The target is an NlpC/P60 family protein from Bacillaceae: MIYAGQKLKVTGSPSDDSSKSVTTVDTTSGSTHSVSSLISIANSLIGTPYVWGGTSPSGFDCSGFIYYVYKKAGYSISRMSAAGLYNRSYYVNSPKAGDLVFFEGTYGTNPSAITHVGIYLGGGRFIAANSDGVSVSSVSYTYWKSHFDSYKRFY

The starting design is a 67-residue helical minibinder: QRARTRREEDEEEDLRMELFFAQQGLRRDPSAESRRRMRRILERLEAAGNPELLRRYNRFMRELRRQ

Structure prediction before any mutation:
């Protein structure tokens, strides 16, 4: 397992952690949240339109979709940007369904900025709030492969 | 062949995502670079002859005027 954490980068990422370490992902201390529940909730939202800043089934942006799904599945999570979620997760070598997929440089002028996020479904597939709303795509498509950053697991 | 090939699916996904993120970029920051990116995407949409994505482009540009 690789840590995100080379020391400086990890400490340099508290910007979106208004309650990160101290919120303490209490969902892991005896509460039950299941990957199958998380995936079921994500799939139930397919077709929900993309809305900038959206965090509800009336419309999501990319990180708002993650927030809603994870929160509904029982995770202790606050509303974060894609970059914030990136900093609140750790790198995984072998992603599992439910993990996060991060993409870089999809907009803006910084090609290394984290600009998009989805939920991994296995087999290279992921679900995210995209142009058609919440929909499934693949990291093997040219666009997503060229912008691919990492697989990470929320904590 | 009736069903789209993997290459055709890949190309359509690429156009779709490029348009989508160019729109996000232009909405957030209507800079010269954002406008150039949108123009390049329009050229690709016209060359591909994808009427659905051209309709999305037109709708976006119309909606952008409302803001």

The site is rich in aromatic residues. The binder's first helix runs from target Y141 and a helix bearing T142, Y143 and W144, past the N130–D132 loop, to loops carrying T106, Y107, Y50 and W52. From its second and third helices, the binder's R37 and R56 reach the target's T106 and D132, respectively. All structures here are computed, and every statement about binding comes from a prediction rather than a measurement.

The first design combines the binder mutations M17P and R28V, and is expected to reduce affinity greatly. At the start, M17 lies against target N130, Y143 and W144, and R28 against target W52 and Y107. The variant cannot be placed reliably. Proline probably disrupts the first helix, though the two effects are not separated. The start remains the working design.

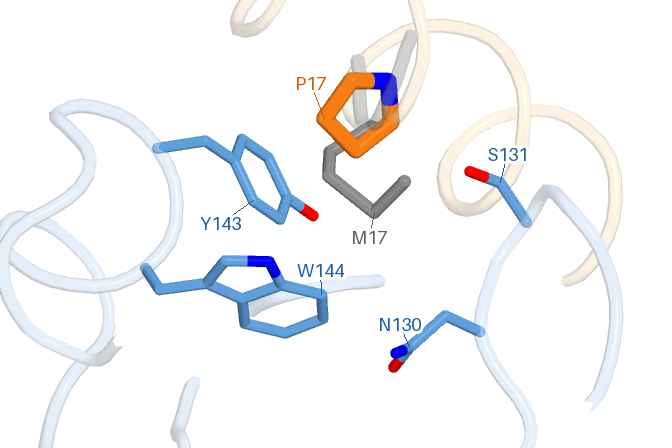
M17P beside target N130, Y143 and W144, with the old side chain gray, the new one orange and target residues blue. The close-ups each come from a single predicted structure, whose polar contacts are dashed; the description keeps to bonds found in a majority of the models.

E18N with F21H is expected to enhance affinity. Position 18 touches target Y143 before and after. F21 contacts target T106, Y107, H116, Y143 and W144, whereas the smaller histidine keeps T106 and Y143 and hydrogen-bonds to the latter. Binder E9 also gains a hydrogen bond to target Y141. These polar contacts may outweigh the lost packing, and both mutations are carried forward.

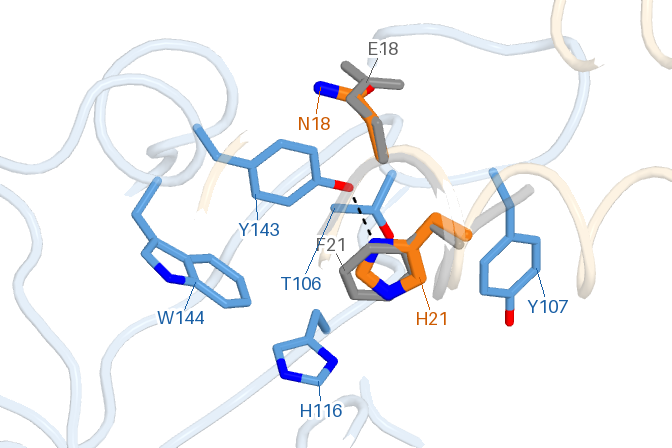
F21H and E18N with target T106, Y107, H116, Y143 and W144.

Adding R6E and P51T is expected to enhance affinity further. E6 stays against target Y141 but lacks the arginine's hydrogen bond to S140. Position 51, in the third helix, has no lasting target contact in either form. Binder Q24 now reaches target Y107, but the contacts offer no clear explanation. Both mutations join the working design.

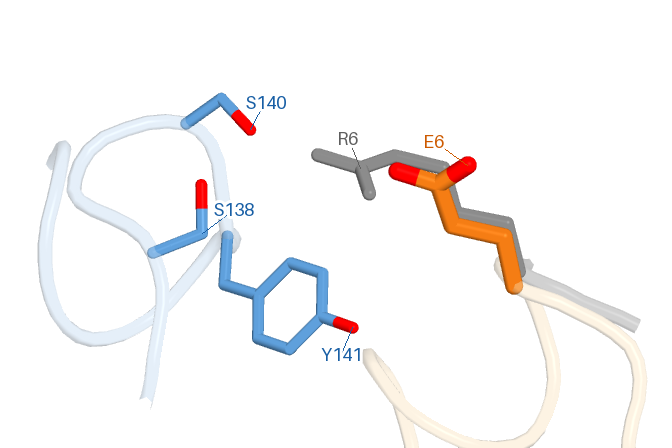
R6E near target S138, S140 and Y141.

For M17Q with R28E, a large reduction in affinity is expected. Glutamine keeps target Y143 and W144 and hydrogen-bonds to S131, but loses N130. E28 holds target Y107 and lets go of W52. Either a polar amide among aromatic rings or the lost tryptophan contact could be responsible, and neither mutation is kept.

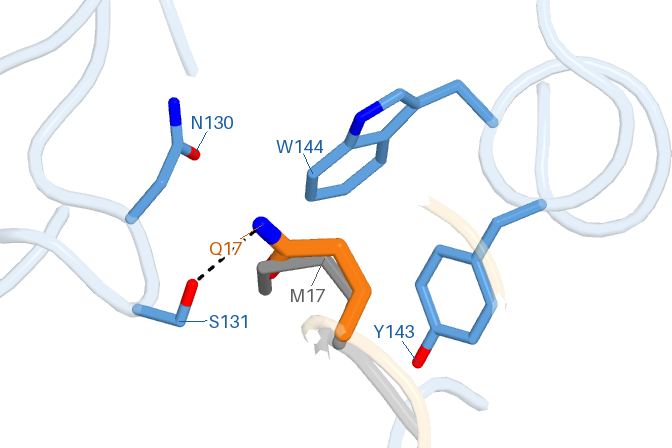
M17Q among target N130, S131, Y143 and W144.

R28W on its own is expected to enhance affinity. The tryptophan rests on target W52 and gives up the arginine's contact with Y107. Meanwhile binder D29 meets target G108, and binder R37 hydrogen-bonds to target Y143. An uncharged, hydrophobic neighbor may suit W52 better. The working design takes W28.

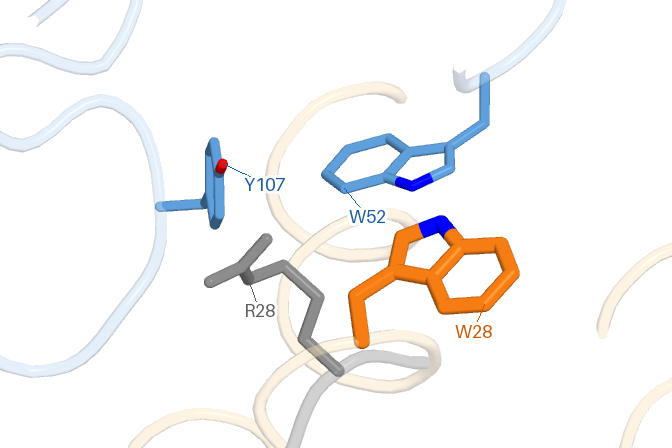
R28W next to target W52 and Y107.

Pairing M17Q with R37N is expected to reduce affinity sharply. Q17 again loses target N130 and bonds to S131, while N37 lacks the arginine's hydrogen bonds to target Y143 and the T106 backbone. The bond from binder H21 to Y143 also disappears. M17Q recurs as a suspect but is never tried alone, and the pair is set aside.

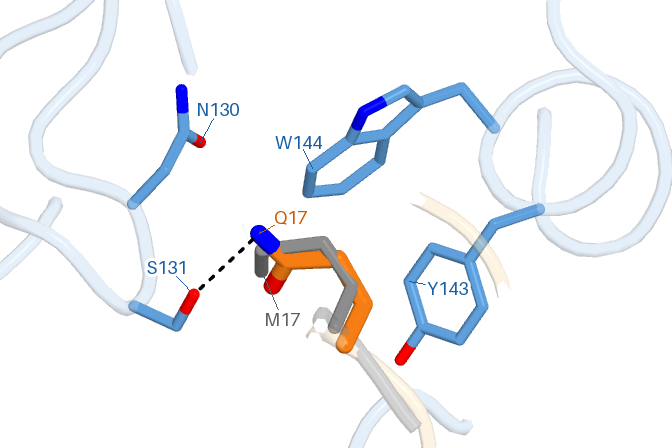
M17Q with target N130, S131, Y143 and W144.

A design with D10L and H21T is expected to have much lower affinity, and is dropped. In the working design, D10 hydrogen-bonds to the side chain and backbone of target T142, and H21 to target Y143. Leucine's side chain cannot make such bonds and threonine may be too short, although there is no dependable model of this complex to check.

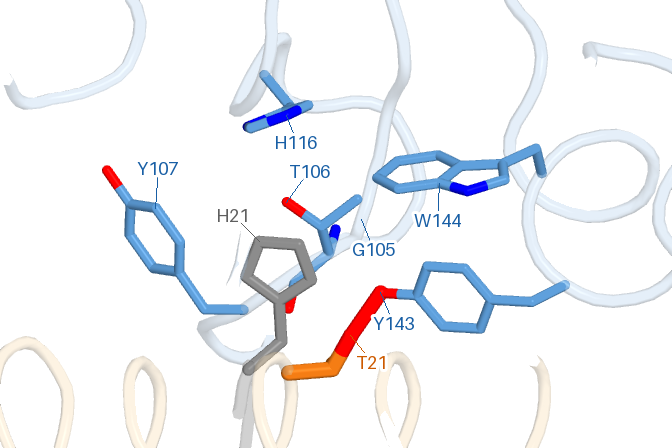
H21T facing target T106, Y107, H116 and Y143.

Together, F20N and G25V are expected to reduce affinity severely. F20 sits against target Y50, N130 and S131, while G25 only grazes target Y107 and G108. How the variant would sit is uncertain. Asparagine removes a broad nonpolar surface and valine may crowd the target loop, so either could contribute. The working design is unchanged.

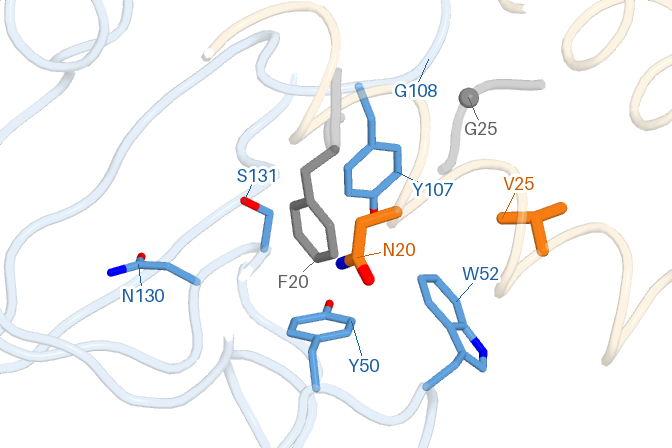
F20N and G25V with target Y50, Y107, G108, N130 and S131.

With F20H and H21M, the expected loss of affinity is also large. H20 retains target Y50 and S131 but not N130. M21 touches target T106 and H116, giving up Y107 and the hydrogen bond to Y143, and binder R37 loses its own bond to Y143. A poorer grip on that tyrosine may be part of the cause. Neither mutation is retained.

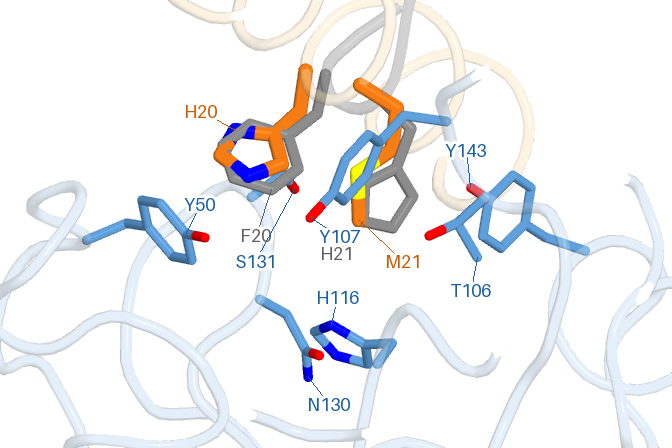
H21M and F20H amid target Y50, T106, H116, N130 and Y143.

W28V is expected to enhance affinity, and enters the working design. Valine still contacts target W52, while the contacts of binder D29 with target G108 and binder R37 with target Y143 lapse. These losses do not explain the gain, but a small hydrophobic side chain appears sufficient beside W52.

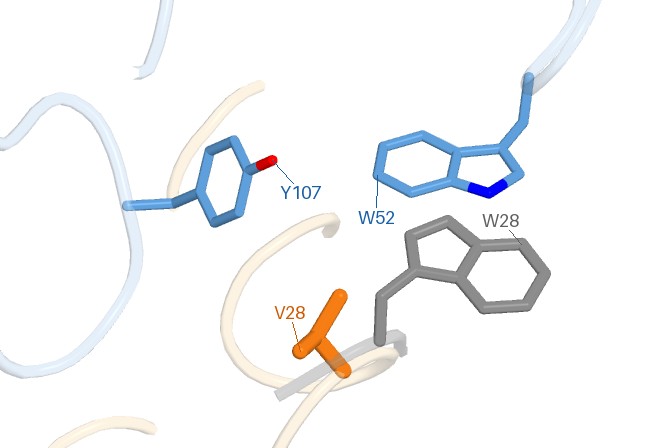
W28V beside target W52 and Y107.

The single mutation D10Y is expected to reduce affinity greatly. Tyrosine lies against target S140 and Y141 and hydrogen-bonds to S140, but abandons T142 entirely. The new contacts apparently cannot replace the aspartate's bonds at the start of the target helix, where a negative charge is generally favorable. D10 stays.

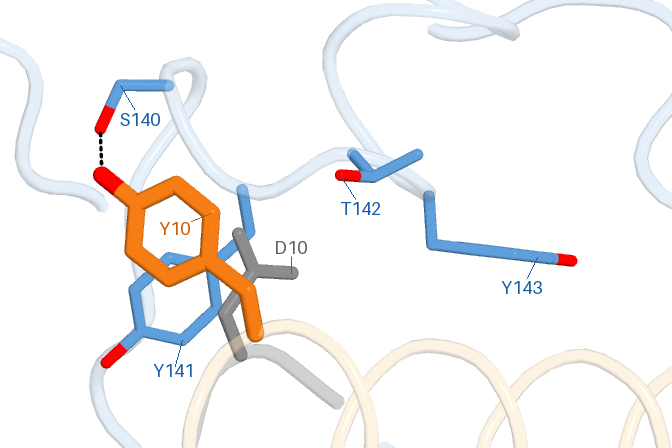
D10Y near target S140, Y141, T142 and Y143.

M17E plus F20L brings a steep fall in expected affinity, and is not adopted. No trustworthy arrangement of the complex emerges. Glutamate would put a charge where methionine nestles against target Y143 and W144, and leucine would remove the ring that meets target Y50. Their shares of the loss are unknown.

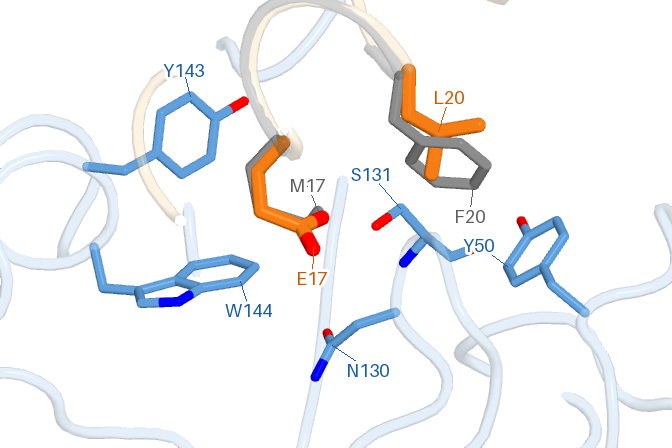
M17E and F20L, laid onto the earlier design's pose, with target Y50, N130, S131, Y143 and W144.

H21F, which restores the starting residue, is expected to reduce affinity. Phenylalanine adds contact with target H116 and W144 but cannot hydrogen-bond to Y143. As the only mutation here, it shows that the predictions prefer histidine, plausibly because that bond is worth more than wider packing. H21 is kept.

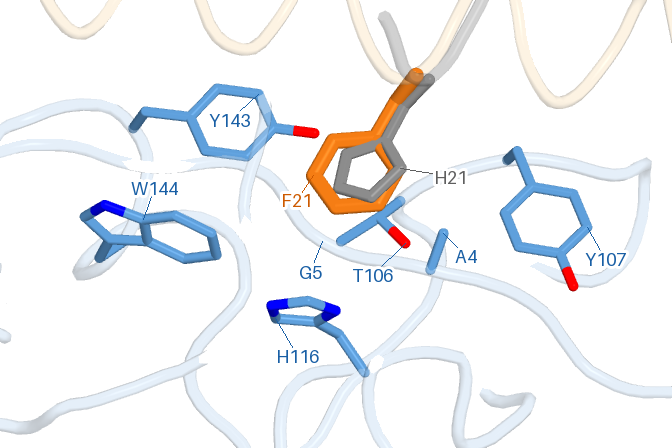
H21F with target T106, Y107, H116, Y143 and W144.

Combining R16K with H21F is likewise expected to reduce affinity. Lysine preserves the arginine's contact with target S131 and its salt bridge to D132, while F21 again lacks the bond to target Y143. H21F could account for the result, leaving the lysine's effect unclear. The working design takes neither.

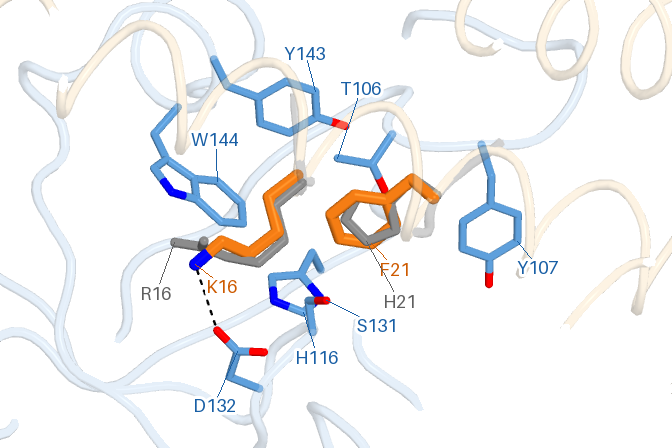
H21F and R16K with target Y107, H116, S131, D132 and Y143.

M17K alone is expected to reduce affinity drastically, and the variant has no reliable placement on the target. Lysine is long and flexible like methionine, but its charged tip is probably hard to bury among target N130, S131, Y143 and W144. Methionine remains.

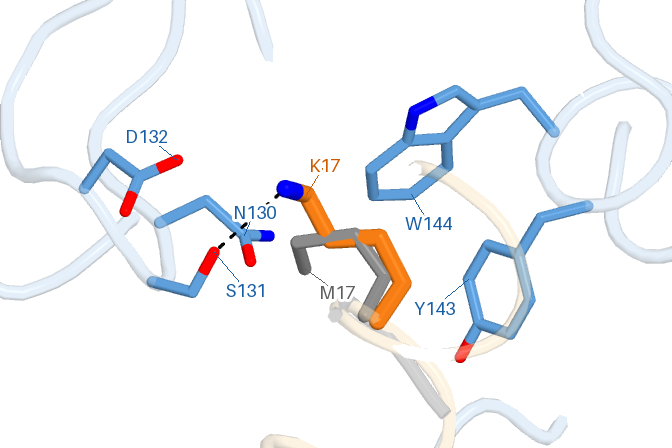
M17K among target N130, S131, D132, Y143 and W144.

From D10E, a large drop in affinity is expected. Glutamate still touches target Y141 and hydrogen-bonds to the side chain and backbone of T142, losing only the packing against T142. The contacts hardly explain so large an effect, though the longer side chain may make those bonds with more strain. Aspartate is retained.

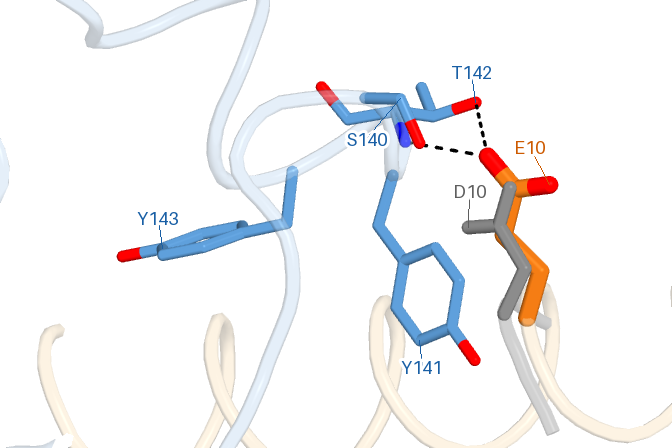
D10E beside target S140, Y141, T142 and Y143.

The best design overall carries R6E, E18N, F21H, R28V and P51T, which together are expected to enhance affinity greatly over the start: QRARTEREEDEEEDLRMNLFHAQQGLRVDPSAESRRRMRRILERLEAAGNTELLRRYNRFMRELRRQ

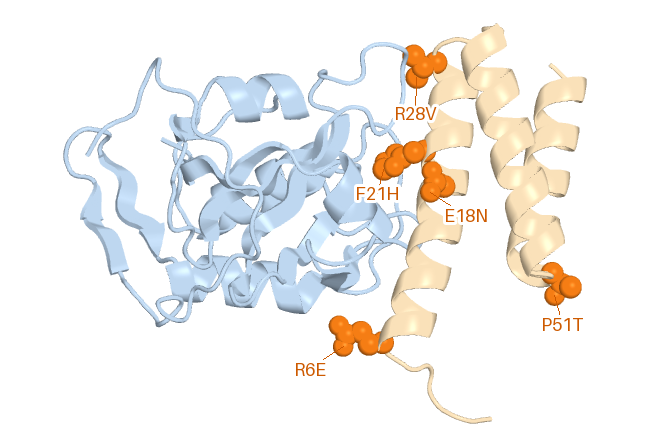
The whole final complex, with the target pale blue, the binder pale orange and side chains that differ from the start as orange spheres.

Against this target, the predictions favor a helix that mixes precise hydrogen bonds with nonpolar packing. The clearest preferences are aspartate at binder position 10 for target T142, methionine at 17 against target Y143 and W144, histidine at 21 bonding to Y143, and a compact hydrophobic residue such as valine at 28 beside target W52. Phenylalanine at 20, against target Y50, also looks worth keeping, although it is only ever changed alongside other mutations.

Around these, the modelled interface retains hydrogen bonds from binder E13 to target S137 and W144 and from binder R37 to the target's T106 backbone, plus salt bridges from binder R16 and R56 to target D132. The predictions disfavor a longer or bulkier residue at 10, lysine at 17, and extra packing at 21 at the cost of the hydrogen bond. On the evidence of paired mutations, glutamine, glutamate and proline at 17 are also best avoided.